# Mutating an antibody against an ArnR1-like winged helix domain

A surface crowded with both kinds of charge is a demanding one for a binder, which must replace the water around those charges with suitable partners while covering the few nonpolar side chains between them. The ArnR1-like winged helix-turn-helix domain-containing protein of *Ignisphaera aggregans* presents such a site across its helices, strands and loops. The binder is an antibody Fv, with residues numbered sequentially along each chain rather than by an antibody convention. All structures and outcomes here are computed, the outcomes from the predicted binding interface, and none is measured.

Target sequence, possibly a single domain of the protein: MNRKRNKLLIVMDILETLSRESIAPTRLAIHVNMPYDRLINILRELESKGLIKIVDGSHSRSVVLTDKGLKLLEELRRIKNILSEYGLL

Starting antibody: VH: EVQLLESGGGLVQPGGSLRLTCATSGFTISDYRMSWVRQAPGKGLEWVSSYGADVDYTYYADSVKGRFTISRDNSKSTLSLHMNSLRAEDSALYFCAKVLEKYLPNRAFDSWGQGTLVTVSS VL: DIQMTQSPSTLSASVGDRVTITCRASQSVSNYRAWYQQKPGKAPKLLIYTADNLYSGVPSRFSGSGSGTEFTLTISSLQPDDFATYYCQHSEGAYYTFGQGTKVEIK

Modelled complex:
Amino acid sequence: MNRKRNKLLIVMDILETLSRESIAPTRLAIHVNMPYDRLINILRELESKGLIKIVDGSHSRSVVLTDKGLKLLEELRRIKNILSEYGLL
Amino acid sequence: EVQLLESGGGLVQPGGSLRLTCATSGFTISDYRMSWVRQAPGKGLEWVSSYGADVDYTYYADSVKGRFTISRDNSKSTLSLHMNSLRAEDSALYFCAKVLEKYLPNRAFDSWGQGTLVTVSS
Amino acid sequence: DIQMTQSPSTLSASVGDRVTITCRASQSVSNYRAWYQQKPGKAPKLLIYTADNLYSGVPSRFSGSGSGTEFTLTISSLQPDDFATYYCQHSEGAYYTFGQGTKVEIK
């Protein structure tokens, strides 16, 4: 039923979710349909590249998109649109 | 104290060019997304352009894309807007604005300059 | 793209009145919403950010609420300093959209 996503689609799904809201990592795992342990590893990688930030608040932790991450998302959207025009997605 | 001071406005003919400058103090300019927002006489607010925090990414409203160029000088703590091919509809008071935080959840503009007036008429 | 429509365009009210200004989006919007106050000849001032957070130094009579396509700014008891024009704002990605403004005038 559900096909395993490649890393590009996973990263895009994460960035798309973050473009709409800041979100706790546990809730993000539910939104992108991914085990928490796998998600946190991906988030640490994205954070090390400056694409997202994990922010500790007084009551909860949240994940937010940086300007660098937003720029990557915009380029990924453009590429997805081109590929869709050719029927490759 | 955060301060933003715009300059460089004036009267210009259609097709002309202007350079607006925003002098900033009280914060590190590269830590925040910086923006230009304009207000035509008797009209509402319109976002024009932004310069990303800690990156060289720039963003433009469709109405100015290809004609305006935003730039930032970190050493001088200044934001600039280079306006070419000016049209009557570009006539407005141009504000420089700083976002509250550099992360998406708090991208509201918490500090504004007083604006510099641009008038495009023949 | 998302269009933002404010209502009313002009509102007449007396000191002490409860005032509600509505901003309607053409489609559902996130919580990246803000409200600004602007007086003639002055720059806008931030009142509310991230949907319902009161900016530092803003009186507690101001509040933001709503979700989906409709959100509001409420002034619980209008004061003389509150006669101004108010703008809603939403941001999506790198782009910002403002409502057209609501002028609050003395009755």
């Amino acid at each position: 039923m559900n096909r395993k996503r490649n890393k590009l689609l996973i990263v895009m799904d994460i960035l798309e979710t973050l473009s709409r809201e800041s979100i706790a990592p546990t809730r993000l795992a539910i939104h992108v349909n991914m085990p928490y342990d796998r998600l946190i590893n991906i988030l640490r990688e994205l954070e090390s590249k400056g694409l997202i930030k994990i922010v500790d608040g007084s009551h909860s932790r949240s994940v937010v998109l940086t300007d660098k991450g937003l720029k990557l998302l915009e380029e990924l959207r453009r590429i997805k649109n081109i590929l869709s025009e050719y029927g490759l997605l | 104290e955060v301060q933003l001071l715009e300059s460089g406005g004036g009267l210009v003919q259609p097709g002309g060019s202007l350079r607006l400058t925003c002098a900033t103090s009280g914060f590190t300019i590269s830590d925040y997304r910086m923006s230009w927002v304009r207000q035509a006489p008797g009209k509402g607010l319109e976002w024009v352009s932004s310069y990303g925090a800690d990156v060289d990414y720039t963003y433009y409203a469709d109405s100015v894309k290809g004609r305006f160029t935003i730039s930032r000088d970190n050493s001088k703590s200044t934001l600039s807007l280079h306006m070419n091919s000016l049209r009557a509809e570009d006539s407005a008071l141009y504000f420089c604005a700083k976002v509250l935080e550099k992360y998406l959840p708090n991208r509201a503009f918490d500090s504004w300059g007083q604006g510099t007036l641009v008038t495009v008429s023949s | 793209d998302i269009q933002m429509t404010q209502s009313p365009s002009t509102l007449s009210a007396s000191v002490g009145d409860r005032v509600t200004i509505t901003c309607r989006a053409s489609q559902s919007v996130s919580n990246y919403r803000a409200w600004y106050q602007q007086k003639p000849g002055k720059a806008p001032k931030l009142l509310i950010y991230t949907a319902d957070n009161l900016y530092s130094g803003v009186p507690s009579r101001f509040s933001g609420s709503g979700s989906g396509t409709e959100f509001t700014l409420t002034i619980s008891s209008l004061q003389p300093d509150d006669f101004a024009t108010y703008y809603c704002q939403h941001s999506e990605g790198a782009y910002y959209t403002f409502g057209q403004g609501t002028k609050v005038e003395i009755k």

Initially, heavy Arg33 forms a salt bridge with target Asp67, which also hydrogen-bonds to the backbone of heavy Ala53. Heavy Tyr57 and Tyr103 rest against target Lys71 and Lys53, respectively. Light Ser30 and Tyr32 meet the target's Arg20 to Ser22 segment. Each variant is built from and compared with the current lead, at first this starting design.

## 1. Light position 95

Mutating light tyrosine 95 to valine is predicted to leave binding about the same. Neither side chain at this CDR-L3 position makes steady contact with the target, which may explain the tolerance. Heavy Tyr59 gains a hydrogen bond to target Asp67 without evident benefit, and the mutation is not kept.

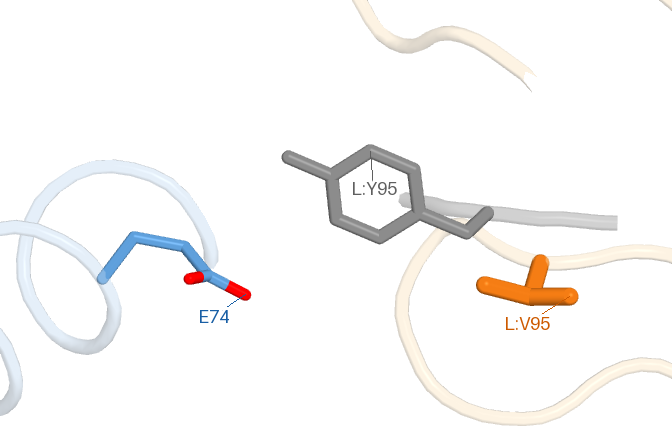
Light tyrosine 95 to valine is shown with target Glu74, with the old side chain gray, the new one orange and target residues blue. Here and below, any dashes link polar atoms that lie close in one sampled model; the text follows the consensus of the predictions, so the two can differ.

## 2. Heavy position 53

With heavy alanine 53 to lysine, the antibody is predicted to bind worse. The backbone of this CDR-H2 alanine hydrogen-bonds to target Asp67, whereas the variant cannot be placed reliably. Lysine complements aspartate in charge, but may be too long for so close an approach. Alanine stays.

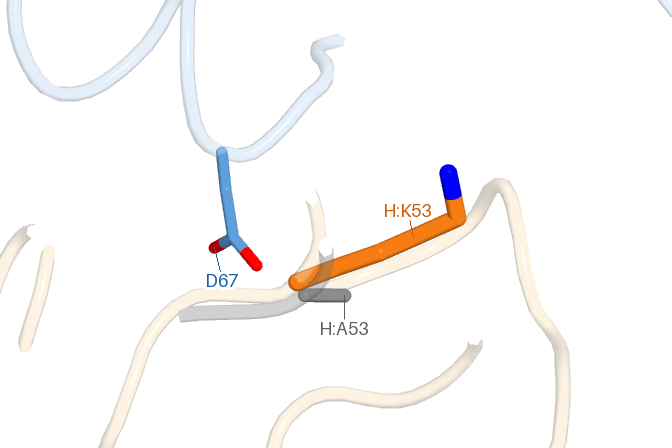
Heavy alanine 53 to lysine is shown with target Asp67.

## 3. Heavy position 102 and light position 93

Heavy lysine 102 to proline, together with light glycine 93 to alanine, is predicted to improve binding. In CDR-L3, glycine only grazes target Leu70, while alanine settles against it, a suitable pairing of nonpolar groups. Neither residue at heavy 102 contacts the target steadily, though proline may stiffen CDR-H3. Heavy Val55 also gains contact with target Asp67. The credit cannot be divided, and both mutations enter the current lead.

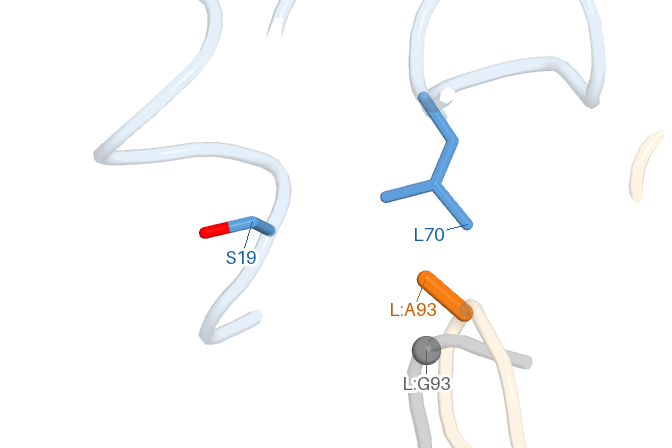
Light glycine 93 to alanine is shown with target Ser19 and Leu70, the old binder overlaid on the new pose.

## 4. Heavy position 104 and light position 32

The variant combining heavy leucine 104 to phenylalanine and light tyrosine 32 to lysine is predicted to bind far worse. In the current lead, the leucine lies against target Lys53 and the tyrosine covers target Ser22 and Val64. The variant's placement is uncertain, so a bulkier CDR-H3 and the loss of a CDR-L1 ring are both possible causes. Neither mutation is retained.

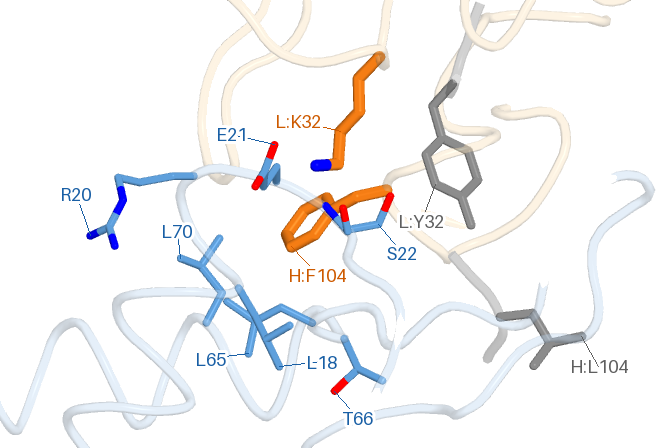
Heavy leucine 104 to phenylalanine and light tyrosine 32 to lysine are shown with target residues including Arg20, Ser22 and Thr66.

## 5. Heavy positions 103 and 104

Heavy tyrosine 103 to glutamine and heavy leucine 104 to lysine are together predicted to impair binding. Where tyrosine only brushes target Thr66, glutamine meets target Lys53. The new lysine keeps leucine's contact with Lys53 and adds target Val55. These added contacts may not repay the cost of confining polar groups against the strand, and the pair is set aside.

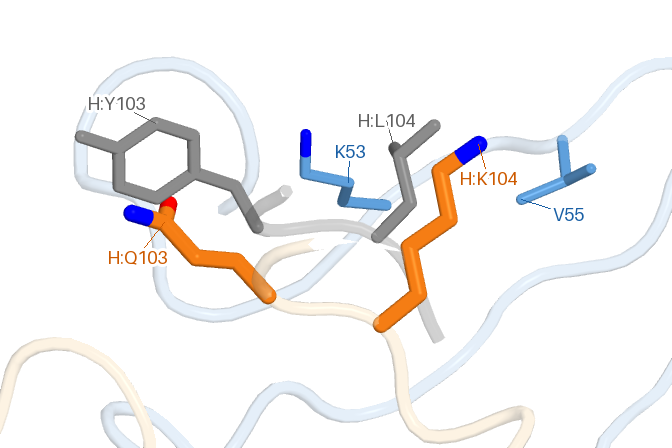
Heavy tyrosine 103 to glutamine and leucine 104 to lysine are shown with target Lys53 and Val55.

## 6. Heavy position 33

Changing heavy arginine 33 to aspartate is predicted to impair binding severely. The CDR-H1 arginine forms a salt bridge with target Asp67, and the variant has no dependable binding geometry. Reversing the charge probably turns an anchoring attraction into repulsion. Arginine remains.

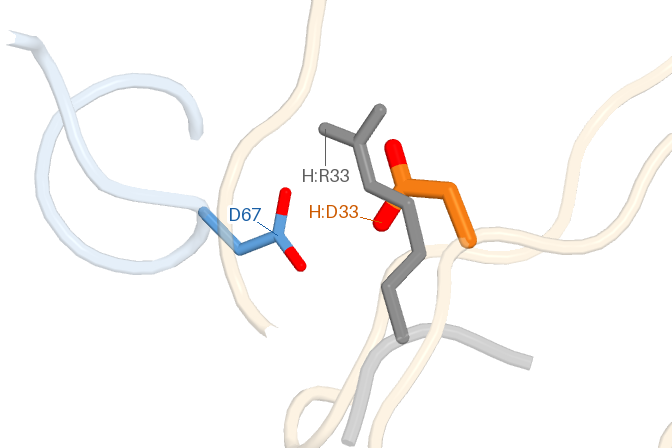
Heavy arginine 33 to aspartate is shown with target Asp67.

## 7. Heavy position 103 and light position 30

With heavy tyrosine 103 to glycine and light serine 30 to tyrosine, the antibody is predicted to bind far better. Glycine exchanges a marginal contact with target Thr66 for a hydrogen bond between its backbone and that of target Asp67. In CDR-L1, where serine by now lacks steady contact, tyrosine lies along target Arg20 and Glu21.

Heavy Leu104 and Pro105 also gain contact with target Thr66 and Leu70, respectively, and heavy Asn106 hydrogen-bonds to the backbone of target Ser19. Removing one ring plausibly lets CDR-H3 approach, while adding another covers long charged side chains. Their separate contributions are unknown, and the pair joins the current lead.

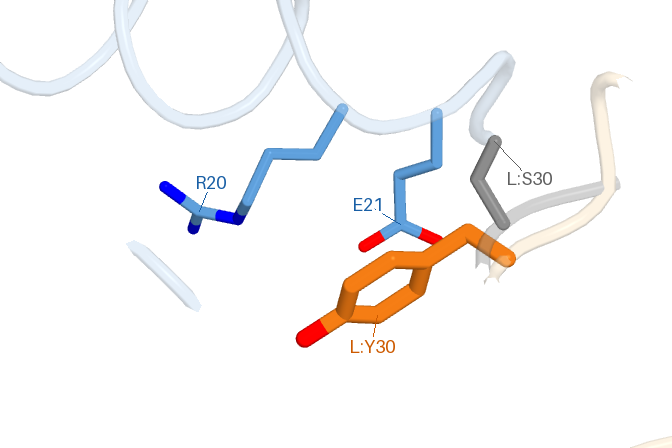
Light serine 30 to tyrosine is shown with target Arg20 and Glu21, the old binder overlaid on the new pose.

## 8. Light position 93

Light alanine 93 to lysine is predicted to impair binding. Both residues make a backbone-to-backbone hydrogen bond with target Ser19. Lysine adds contact with Ser19 and Arg20, but brings its positive charge near target Arg77. Repulsion may outweigh the extra contact, and alanine is retained.

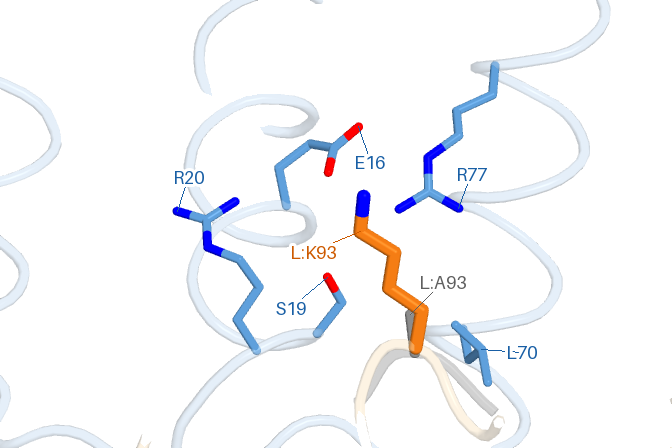
Light alanine 93 to lysine is shown with target residues including Ser19, Arg20 and Arg77.

## 9. Heavy position 104

Shortening heavy leucine 104 to valine is predicted to improve binding. Leucine touches target Val64 and Thr66, while valine keeps only Val64, and heavy Pro105 loses target Leu65 and Leu70. In exchange, heavy Glu101 forms a salt bridge with target Lys53, and heavy Tyr59 hydrogen-bonds to target Glu74. The compact side chain seems to let the antibody settle into better polar pairings. This variant becomes the current lead.

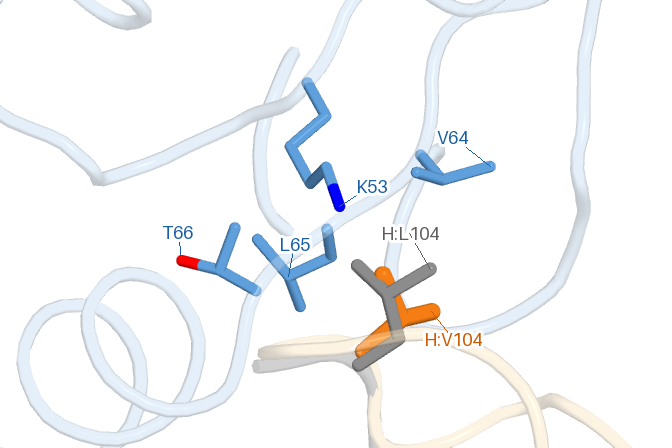
Heavy leucine 104 to valine is shown with target Lys53, Val64, Leu65 and Thr66.

## 10. Light position 50

The light threonine 50 to asparagine variant is predicted to bind worse. Either residue at this CDR-L2 position only skims target Ser22, so direct contacts explain little. Light Asn31 does lose its packing against Ser22, suggesting an indirect disturbance of CDR-L1. Threonine stays.

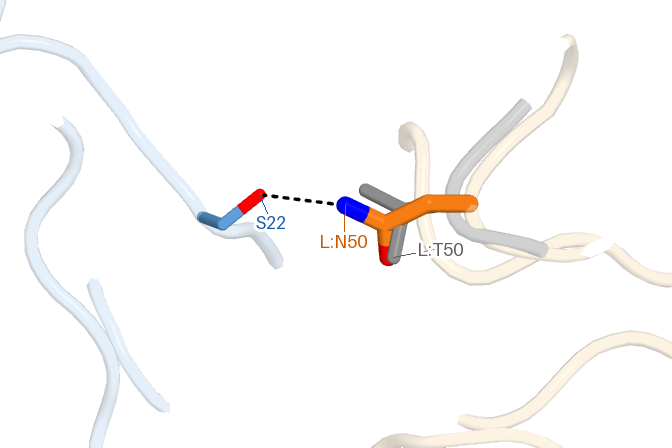
Light threonine 50 to asparagine is shown with target Ser22.

## 11. Heavy positions 33 and 103

Heavy arginine 33 to tyrosine, paired with heavy glycine 103 to proline, is predicted to impair binding greatly. Tyrosine touches target Asp67 but cannot replace the salt bridge. Proline preserves the backbone hydrogen bond to Asp67 and adds contact with target Thr66. New hydrogen bonds from the backbones of heavy Asp54 and Val55 to Asp67 do not compensate. The lost charge pair is a likely cause, consistent with variant 6, although proline may contribute. Both mutations are dropped.

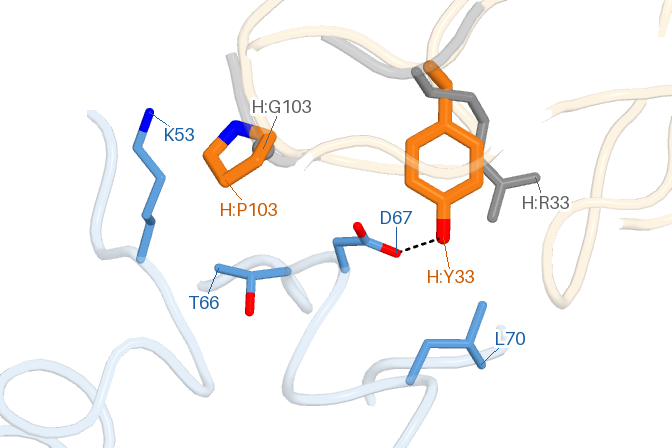
Heavy arginine 33 to tyrosine and glycine 103 to proline are shown with target Lys53, Thr66, Asp67 and Leu70.

## 12. Heavy positions 52 and 103

Combining heavy glycine 52 to arginine with heavy glycine 103 to alanine gives an antibody predicted to bind far worse. In the current lead, the first glycine lightly touches target Asp67 and the second hydrogen-bonds to its backbone. No reliable complex emerges for the variant. Crowding near Asp67 is plausible, but could arise from either mutation. Both glycines remain.

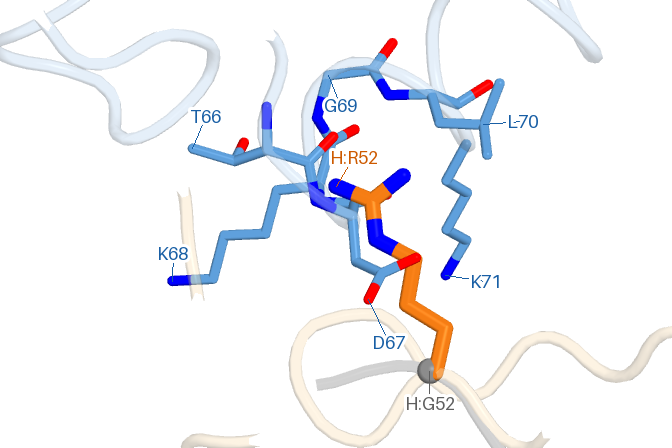
Heavy glycine 52 to arginine is shown with target residues Thr66 to Lys71, the variant overlaid on the earlier design's pose.

## 13. Light positions 31 and 94

Light asparagine 31 to glutamine and light alanine 94 to arginine are jointly predicted to impair binding sharply. Asparagine fits against target Glu21 and Ser22 and hydrogen-bonds to the Ser22 backbone, whereas the longer glutamine merely grazes target Ser62. Alanine scarcely reaches target Leu70, while arginine lies against it and forms a salt bridge with target Glu74, though close to the like-charged Arg77. Heavy Tyr59 meanwhile leaves Glu74 for Asp67. The new salt bridge apparently cannot offset these disruptions, and neither mutation is kept.

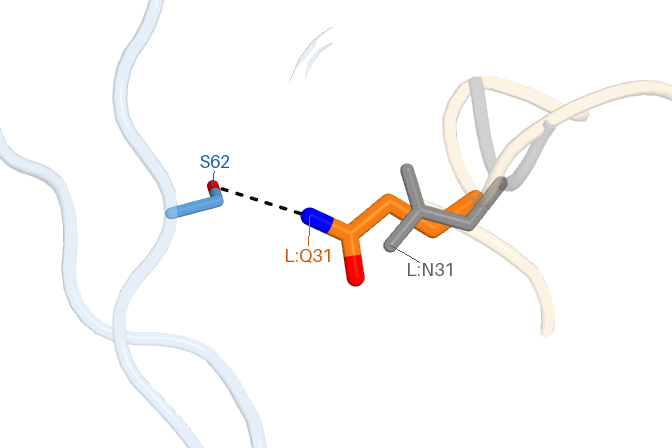
Light asparagine 31 to glutamine is shown with target Ser62, the old binder overlaid on the new pose.

## 14. Light positions 32 and 92

With light tyrosine 32 to tryptophan and light glutamate 92 to tryptophan, the antibody is predicted to bind far worse. Tyrosine spans target Arg20, Glu21 and Ser22, but its replacement covers Ser22 and Val64. Position 92 trades contact with Arg20 for a hydrogen bond to the backbone of target Ser19. Heavy Ala53 loses its packing with target Asp67, and heavy Tyr59 leaves target Glu74, suggesting that the added bulk unsettles both chains. The current lead stands.

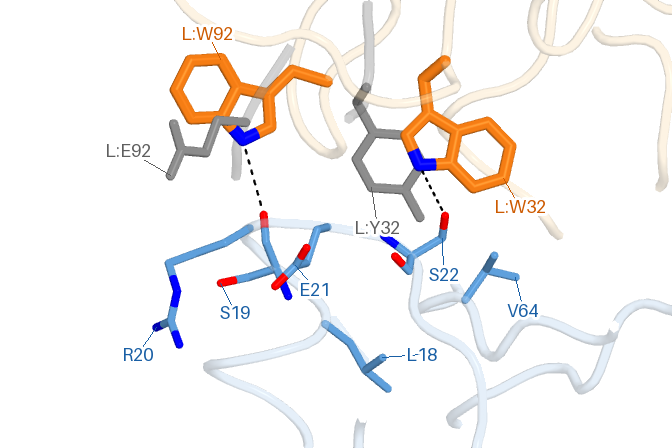
Light tyrosine 32 to tryptophan and glutamate 92 to tryptophan are shown with target residues Leu18 to Ser22 and Val64.

## 15. Heavy positions 59 and 103

Heavy tyrosine 59 to phenylalanine, with heavy glycine 103 to tyrosine, is predicted to impair binding. Phenylalanine still touches target Leu70 but, lacking a hydroxyl, loses the hydrogen bond to target Glu74. Tyrosine at 103 rests against target Lys53 instead of bonding to the Asp67 backbone, and heavy Glu101 and Pro102 lose their polar links to Lys53. Either mutation could account for the decline, and both are discarded.

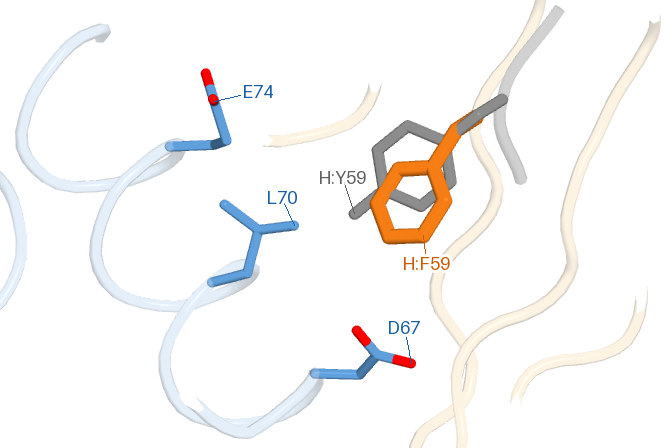
Heavy tyrosine 59 to phenylalanine is shown with target Asp67, Leu70 and Glu74.

## 16. Heavy positions 52 and 103

The variant carrying heavy glycine 52 to glutamate and heavy glycine 103 to leucine is predicted to bind far worse. Both glycines adjoin target Asp67, and their replacement leaves the antibody's position uncertain. Since variant 12 fares similarly with the opposite charge at 52, bulk at one or both sites is a simpler explanation than charge alone. The glycines are kept.

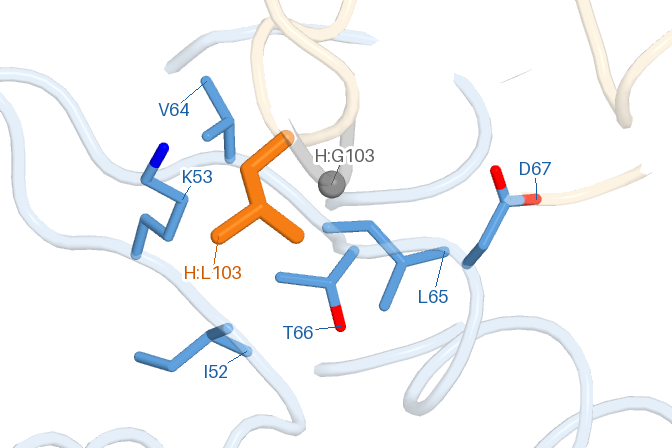
Heavy glycine 103 to leucine is shown with target residues including Lys53, Thr66 and Asp67, the variant overlaid on the earlier design's pose.

## 17. Heavy position 57

Heavy tyrosine 57 to glutamate is predicted to make little difference to binding. The CDR-H2 tyrosine lies against target Lys71 and Glu74 and hydrogen-bonds to target Arg78. Glutamate keeps only the Lys71 contact and approaches the like-charged Glu74. Attraction to nearby basic residues might offset these costs, but the contacts do not settle the matter. Tyrosine stays.

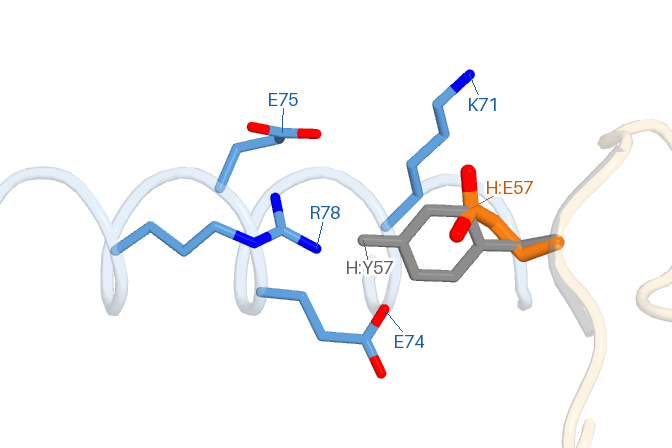
Heavy tyrosine 57 to glutamate is shown with target Lys71, Glu74, Glu75 and Arg78.

## 18. Heavy position 104 and light position 32

Heavy valine 104 to tyrosine plus light tyrosine 32 to tryptophan is predicted to impair binding severely. The antibody shifts on the target, and position 104 moves from target Val64 to Lys53 and Thr66. Tryptophan hydrogen-bonds to target Ser22 and reaches Val55 and Val64, giving up Arg20 and Glu21. As in variant 14, heavy Ala53 loses packing with target Asp67 and heavy Tyr59 leaves target Glu74. This recurrence implicates the shared tryptophan without isolating it. Neither mutation is adopted.

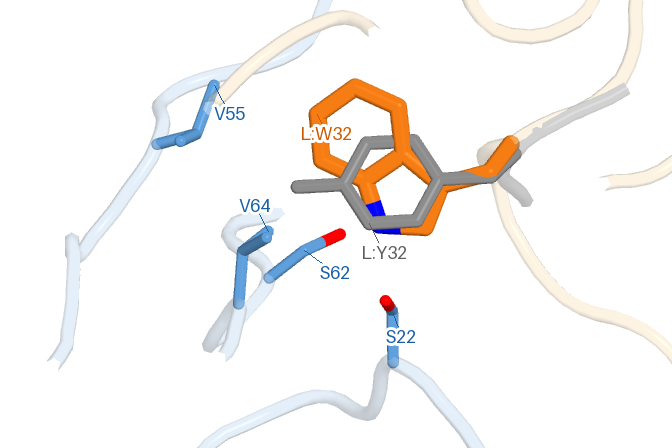
Light tyrosine 32 to tryptophan is shown with target Ser22, Val55, Ser62 and Val64, the old binder overlaid on the new pose.

## The resulting design and the demands of the site

The best design overall is variant 9, which is predicted to bind far better than the starting antibody, through a confidently modelled interface. It carries heavy Pro102, Gly103 and Val104, and light Tyr30 and Ala93.

Final antibody: VH: EVQLLESGGGLVQPGGSLRLTCATSGFTISDYRMSWVRQAPGKGLEWVSSYGADVDYTYYADSVKGRFTISRDNSKSTLSLHMNSLRAEDSALYFCAKVLEPGVPNRAFDSWGQGTLVTVSS VL: DIQMTQSPSTLSASVGDRVTITCRASQSVYNYRAWYQQKPGKAPKLLIYTADNLYSGVPSRFSGSGSGTEFTLTISSLQPDDFATYYCQHSEAAYYTFGQGTKVEIK

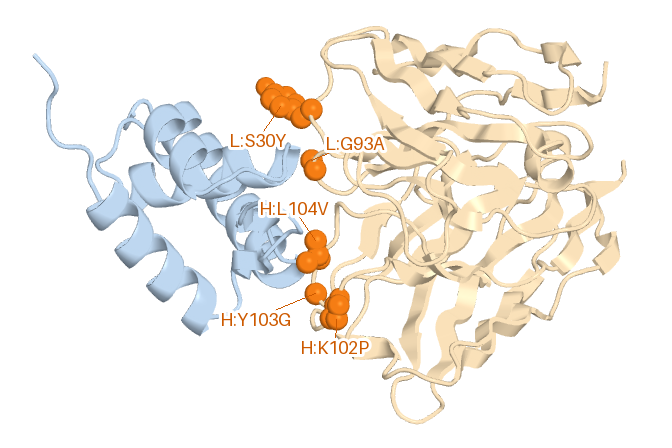
The final complex is shown with the target pale blue, the binder pale orange and side chains that differ from the start as orange spheres.

The predictions favor an interface centered on target Asp67, with arginine at heavy 33 supplying the opposite charge and small residues at heavy 52, 53 and 103 allowing close approach. Beside it, compact nonpolar valine at heavy 104 suits target Val64, while heavy Glu101 and the backbone of Pro102 engage target Lys53. Heavy Tyr59 offers a ring to target Leu70 and a hydroxyl to Glu74. Heavy 57, by contrast, accepts glutamate, and light 95 accepts valine.

Along target Ser19 to Ser22, the predictions favor tyrosines at light 30 and 32, asparagine at light 31 and alanine at light 93, with threonine nearby at light 50. Several of these preferences rest only on paired mutations. The changes to avoid appear to be loss of the positive charge at heavy 33, crowding around target Asp67, larger side chains at heavy 104 or light 32, and positive charge near target Arg77.